A phenylalanine on a strand of the target, the probable septum site-determining protein MinC from Shewanella oneidensis, marks a hydrophobic patch in a site that also takes in a proline-rich loop and the C-terminal tail. The starting design is a 79-residue minibinder that meets this site with its sheet and second helix.

Target sequence: MSKPSLELKGATFTLSVLHINSSDLNAVMAELDSKLAQAPQFFLGAPLVVNLSAIQDSNFNLRGLKELLLSRQLVIVGITGATTVLSNQAKTLGLAIVKAGKQTASPPPAPRQTKVLKQNIRSGQQVYAKNGDLIIFGAVGNGAEVIADGSIHIYGALRGKAMAGAAGDTTAVIIAHSLEAELVSIAGQYWLAENLQQHSSDKSGCIRLNGESLIVESLPL

Starting binder: MYLAFFQVYYQYIDENGEIKYYTTYQPLKIPSKDEDVEKLKEEVRNSERLKALIEMLHPDGKDIEILSITLVDIVPDNN

This is the structural model for those sequences.
Amino acid sequence: MSKPSLELKGATFTLSVLHINSSDLNAVMAELDSKLAQAPQFFLGAPLVVNLSAIQDSNFNLRGLKELLLSRQLVIVGITGATTVLSNQAKTLGLAIVKAGKQTASPPPAPRQTKVLKQNIRSGQQVYAKNGDLIIFGAVGNGAEVIADGSIHIYGALRGKAMAGAAGDTTAVIIAHSLEAELVSIAGQYWLAENLQQHSSDKSGCIRLNGESLIVESLPL
Amino acid sequence: MYLAFFQVYYQYIDENGEIKYYTTYQPLKIPSKDEDVEKLKEEVRNSERLKALIEMLHPDGKDIEILSITLVDIVPDNN
Repeated sequence: MSKPSLELKGATFTLSVLHINSSDLNAVMAELDSKLAQAPQFFLGAPLVVNLSAIQDSNFNLRGLKELLLSRQLVIVGITGATTVLSNQAKTLGLAIVKAGKQTASPPPAPRQTKVLKQNIRSGQQVYAKNGDLIIFGAVGNGAEVIADGSIHIYGALRGKAMAGAAGDTTAVIIAHSLEAELVSIAGQYWLAENLQQHSSDKSGCIRLNGESLIVESLPL
Repeated sequence: MYLAFFQVYYQYIDENGEIKYYTTYQPLKIPSKDEDVEKLKEEVRNSERLKALIEMLHPDGKDIEILSITLVDIVPDNN
């Protein structure tokens, strides 16, 4: 068996990225020291990439920044997002130029799916929007049920039952042109028709959770 | 008259300083189906009704930023 003295392998590592938003190193280090005091073990010994995309000043004191971070035991392995001038300076300081694609944080997740129905939902019918929002252009009749893991928007009268946030999403809402429901529920917290009438008229409204309790609010004009 | 329904996808900063993402919907009354959709999206983006709705849904939210506005459907306005 022969054993090579080295191998080149690809691997993925999660690195902390320090975003520098000001050329004023005194301000930067004051804020950094405050963050270190709050979570000192978070940064201890961790390799850092410094993002310089907000720095346009070609006279930025990169050497000074490197030394100040090192004095706090923060090891810079590279920079990203820098101008050509600052990238050349980084190379003379022995810092890698790290290319992470775009200079932004993680891209936002895609919006949730939307299930759209252009009909009335009649007694005995049940509609379920899994992993998404439910939009109904029509009425939800007595004895009908509409269910969504996300929010439910009804452009019509809600007379039956609506259950939003059915998988536990407490941020889900129910919005209806007319709130006349037999039952409304968000993430397992519910009101029956009597409760709803005590808190709301038959006008349009939004039902959401405020903490552990349902509330109903008028829609903005 | 018609109602144009837009999906509005946005981000906000919660009370803990964390970025959160949410989706809401905004109807807009329009005179015909032939309206310029990009002009309608700008009208939605600048809507005081949309701003008030988002603020109602996230009373402790800060730095609201609309990420996309997508036309969902256009339906007749049967009042």

All structures and outcomes here are computed predictions, not measurements. Each candidate is made from the best design so far, called the reference, and compared with it.

## Candidate 1: F5I and T23I

Predicted binding deteriorates after F5I and T23I. On the binder's first strand, F5 rests against target F137 and Y155, whereas isoleucine keeps only F137. On the second strand, I23 reaches target P109, but the pose shifts and binder Q7 and Y9 lose their hydrogen bonds. Either mutation could be responsible, and neither is kept.

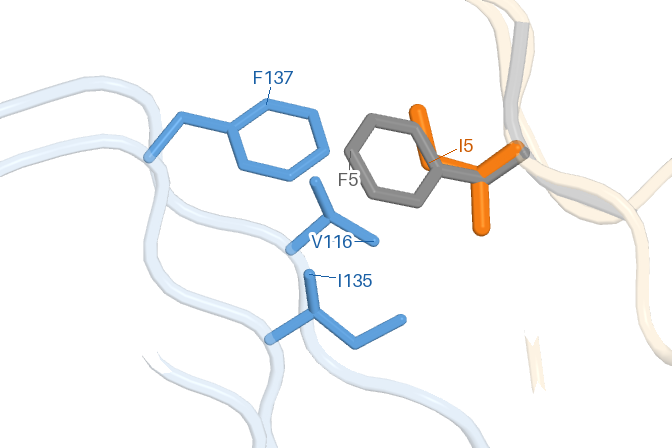
F5I near target V116, I135 and F137, with the old binder laid onto the new pose, the old side chain gray, the new one orange and target residues blue. In every panel, a dashed line is a polar contact in that particular model; the discussion ignores those that don't recur across predictions.

## Candidate 2: Y9Q and Y22H

Following Y9Q and Y22H, modelled binding is essentially unaltered. Both strand positions keep their hydrogen bonds to the target backbone, Q9 with P109 and H22 with T171, which may explain the tolerance. The tyrosines' packing against target P111 and hydrogen bond to target S151 are lost. The reference stands.

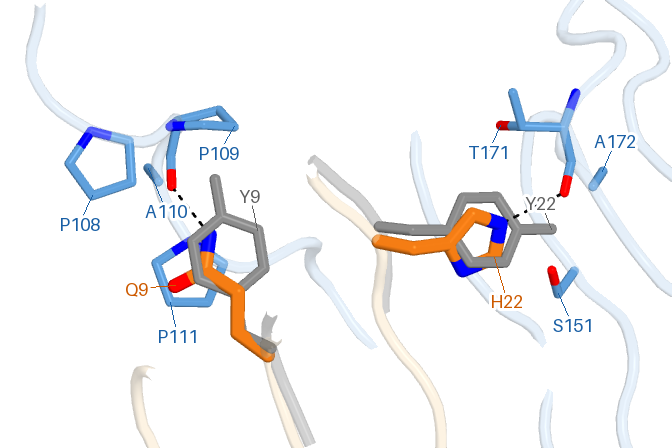
Y9Q and Y22H with target P109, P111, S151 and T171.

## Candidate 3: R49K and T70K

In a word, the prediction for R49K and T70K is neutral. In the binder's second helix, lysine retains arginine's contact with target L221 but gives up P220. Position 70, on the third strand, makes no lasting contact as either residue. The pair is set aside.

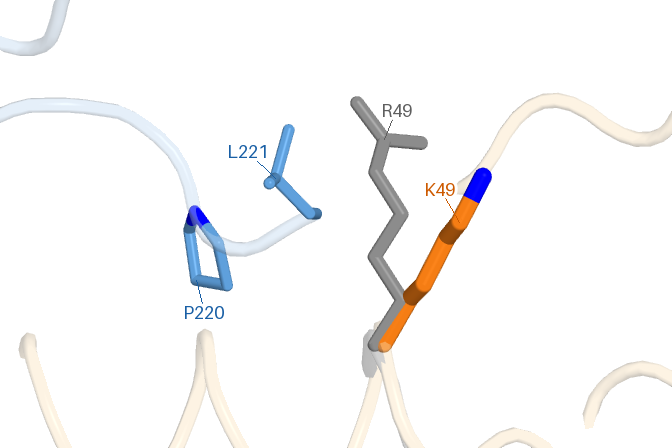
R49K beside target P220 and L221.

## Candidate 4: Q11D and K62R

Q11D with K62R yields a binder expected to grip the target more firmly. On the first strand, Q11 has no steady partner, while aspartate forms a salt bridge with target K102, a lysine that binder I13 and D63 now also engage. Loop residue R62 only grazes target G81 to T83. Charge pairing is a plausible explanation, though neither mutation is tested alone. This becomes the reference.

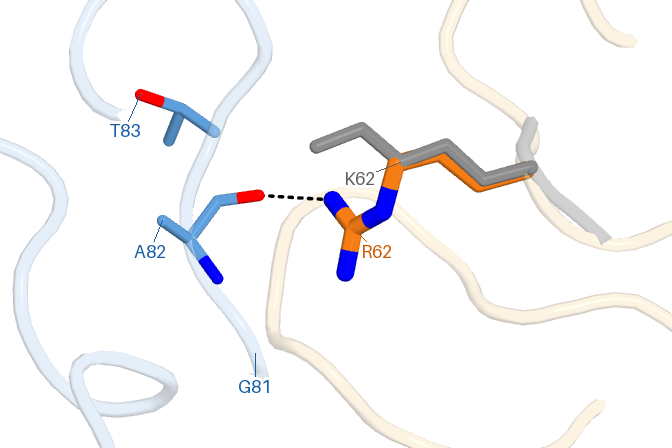
K62R near target G81, A82 and T83, with the old binder laid onto the new pose.

## Candidate 5: R49K and V72L

What R49K and V72L do is boost predicted binding slightly. K49 stays against target L221 but lacks arginine's hydrogen bond to the P220 backbone. On the third strand, V72 only brushes target V116, whereas the longer leucine settles against T114, perhaps outweighing that loss. Both mutations are carried forward.

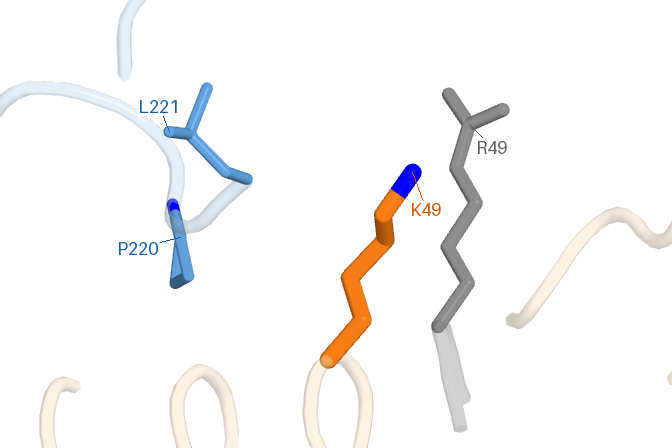
R49K with target P220 and L221.

## Candidate 6: F5Y and R62K

Computed binding weakens after F5Y and R62K. In the reference, F5 touches target I135, F137 and Y155. Tyrosine loses I135, possibly because its hydroxyl is awkward in this hydrophobic patch. K62 also gives up arginine's hydrogen bond to the backbone of target S53, so the cost may be shared. Both are dropped.

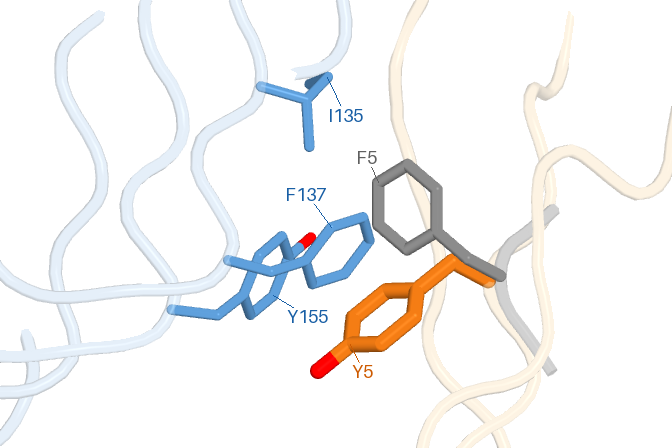
F5Y among target I135, F137 and Y155.

## Candidate 7: F5L and I19L

Following F5L and I19L, predicted binding is enhanced. L5 keeps target I135, F137 and Y155 and adds V116, while nearby binder L3 reaches F137. Leucine may fit this patch more closely than a flat ring or a beta-branched isoleucine. On the second strand, L19 retains target K102 but leaves G101. The pair enters the reference together.

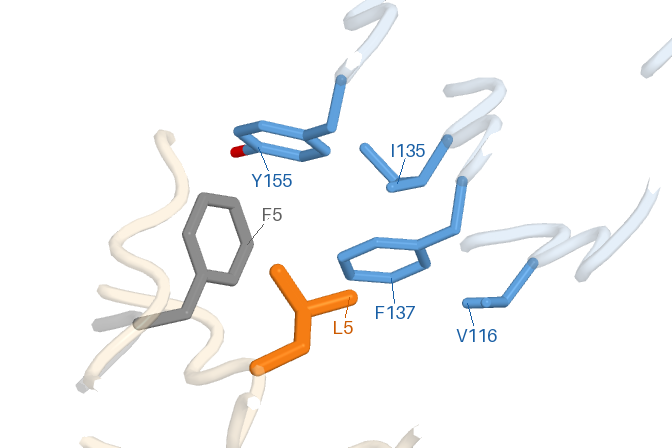
F5L among target V116, I135, F137 and Y155.

## Candidate 8: D60N and R62K

Neutral best sums up the computed effect of D60N and R62K. Both sit in a binder loop, where position 60 has no stable partner before or after, and lysine gives up only a glancing contact with target T84 and S87. These side chains seem peripheral. The reference is unchanged.

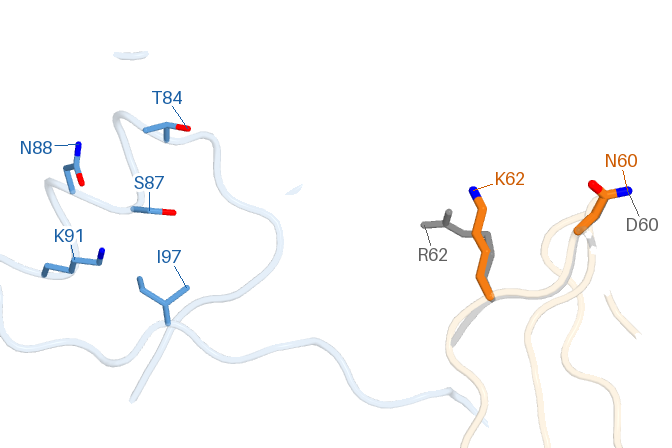
R62K and D60N near target T84, S87, N88, K91 and I97.

## Candidate 9: A52V and P59Y

A52V with P59Y gives a binder predicted to hold the target slightly less firmly. Valine in the second helix meets target P220 as alanine does, and tyrosine in the following loop skims target R208 as proline does. The added bulk finds no new partner, but the contacts do not clearly explain the decline. Neither is kept.

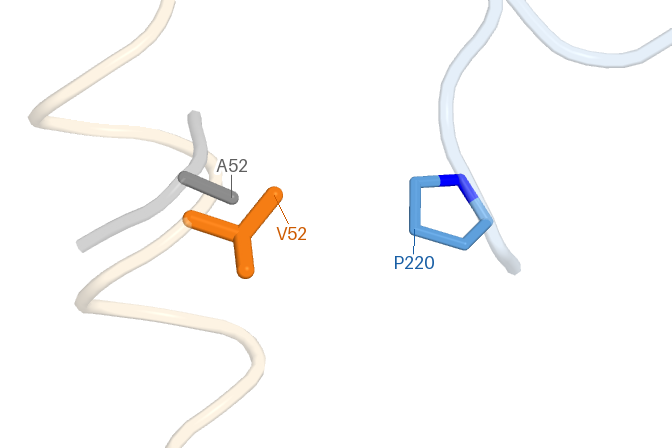
A52V beside target P220.

## Candidate 10: L5F and K49Y

The effect of L5F and K49Y is to reduce modelled binding. Restoring phenylalanine removes the contact with target V116, and binder L3 leaves target F137. In the helix, Y49 adds target P220 to the existing L221 contact. The result fits a preference for leucine at position 5, although the tyrosine may also contribute. The reference stands.

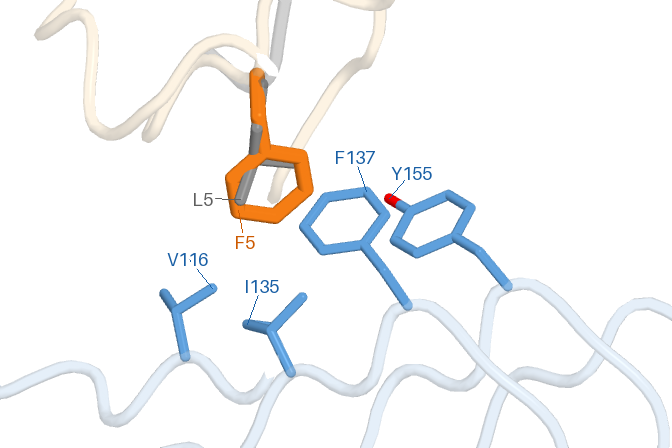
L5F with target V116, I135, F137 and Y155.

## Candidate 11: Y21L and Y25N

Predicted binding deteriorates sharply after Y21L and Y25N. On the reference's second strand, Y21 lies against target P108 and P109. Y25 hydrogen bonds to target T114 and D133 while also packing against I135 and H153. The mutant cannot be placed reliably, so its contacts are unknown. Losing both rings probably removes much of the interface's core, and the pair is discarded.

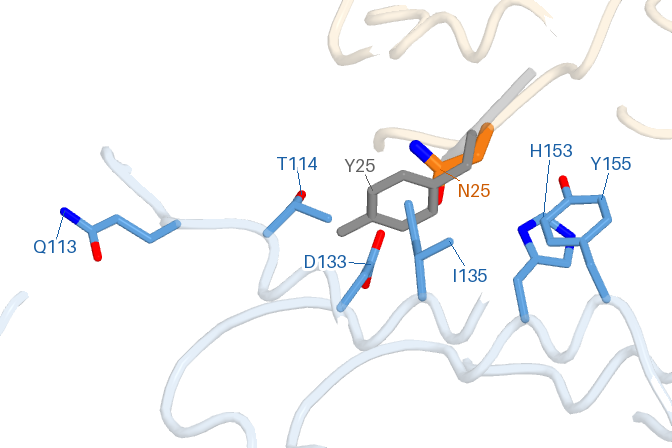
Y25N with target T114, D133, I135 and H153.

## Candidate 12: Y21I and M56K

Following Y21I and M56K, computed binding is greatly reduced. I21 keeps target P109 but loses P108, suggesting that a ring covers these prolines better. In the helix, K56 stays by target E217 but trades C206 for S218, so a charged tip may be unwelcome where methionine meets the cysteine. Their separate costs are unknown, and neither is retained.

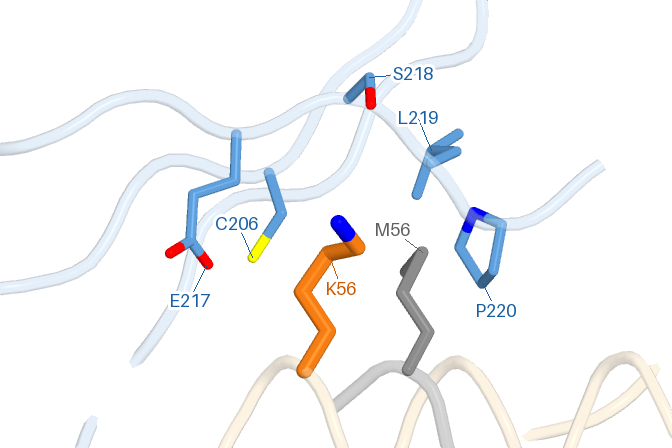
M56K near target C206, E217, S218 and P220.

## Candidate 13: I13Q and Y22N

In a word, I13Q with Y22N is predicted to be worse. On the first strand, Q13 exchanges packing against target K99 for K102 and a hydrogen bond to the G101 backbone. N22 bonds to target R112 but abandons S151 and T171. Unlike the histidine tried earlier, asparagine may be too short to hold T171. The reference stays.

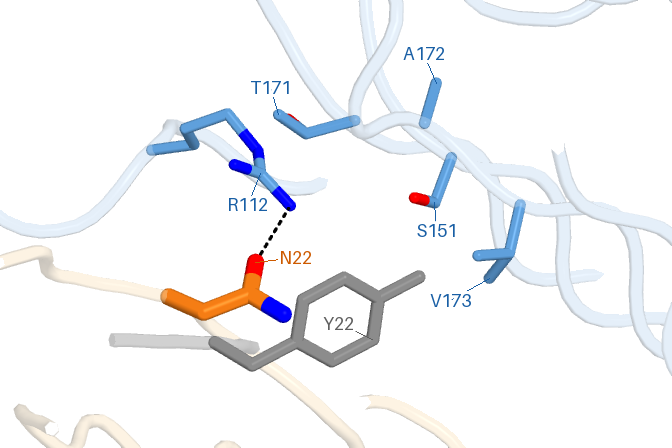
Y22N with target R112, S151 and T171.

## Candidate 14: D11Q and L53Y

D11Q with L53Y yields a binder expected to grip less firmly. Glutamine forfeits aspartate's salt bridges to target K99 and K102. In the helix, Y53 keeps target P220 and adds I175, and the pose shifts. Lost charge pairing, extra bulk or both could account for the decline, and both mutations are dropped.

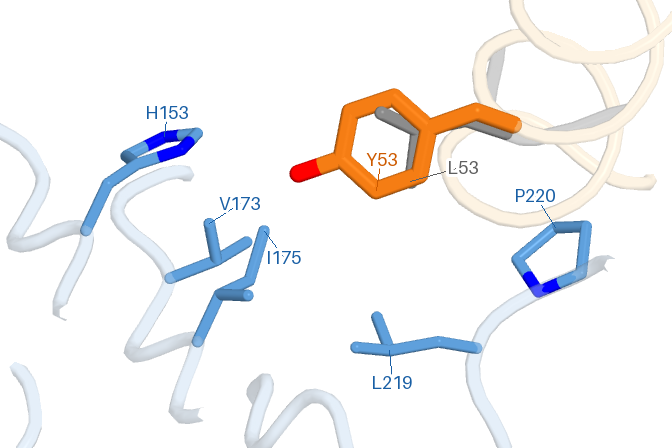
L53Y near target H153, V173, I175 and P220.

## Candidate 15: E15Q and G17F

What E15Q and G17F do, basically, is leave predicted binding as it was. Loop position 15 remains without a steady partner. On the second strand, F17 reaches target F13, which glycine does not, but binder D11 loses its salt bridge to target K99. Gains and losses may cancel, and the pair is not adopted.

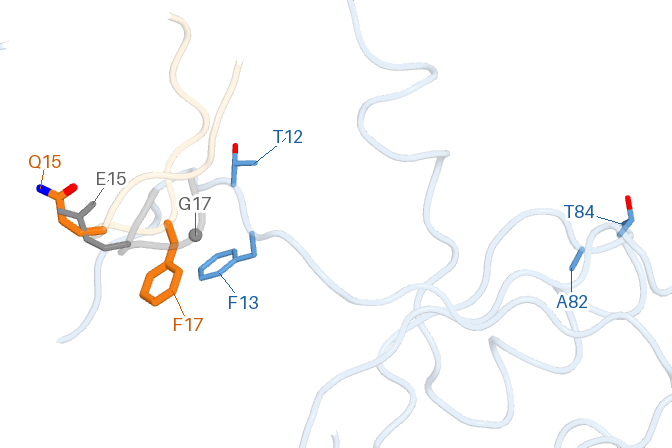
G17F and E15Q near target T12, F13, A82 and T84.

## The final design and what the target favors

The best design overall is candidate 7, which carries F5L, Q11D, I19L, R49K, K62R and V72L. Its interface is confidently modelled, and its predicted binding is far better than that of the start.

Final binder: MYLALFQVYYDYIDENGELKYYTTYQPLKIPSKDEDVEKLKEEVRNSEKLKALIEMLHPDGRDIEILSITLLDIVPDNN

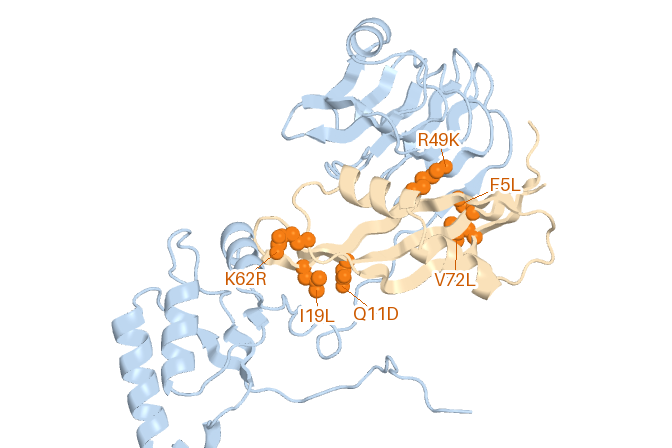
The whole final complex, with the target pale blue, the binder pale orange and side chains that differ from the start as orange spheres.

Because mutations come in pairs, preferences at single positions are inferences. The predictions favor leucine at binder position 5, against target V116, I135, F137 and Y155, and aspartate at 11, facing target K99 and K102. They also favor rings along the binder's second strand: Y21 over target P108 and P109, Y25 bonded to target T114 and D133, and tyrosine or histidine at 22 to hold target T171. In the helix, they favor keeping the nonpolar A52 and L53 by target P220, and M56 by target C206.

Binder positions 15, 17, 60 and 70 appear tolerant of the changes tried. The predictions argue against isoleucine or an aromatic residue at 5, removing the charge at 11, stripping the second strand of its rings, adding bulk at 53 and placing lysine at 56.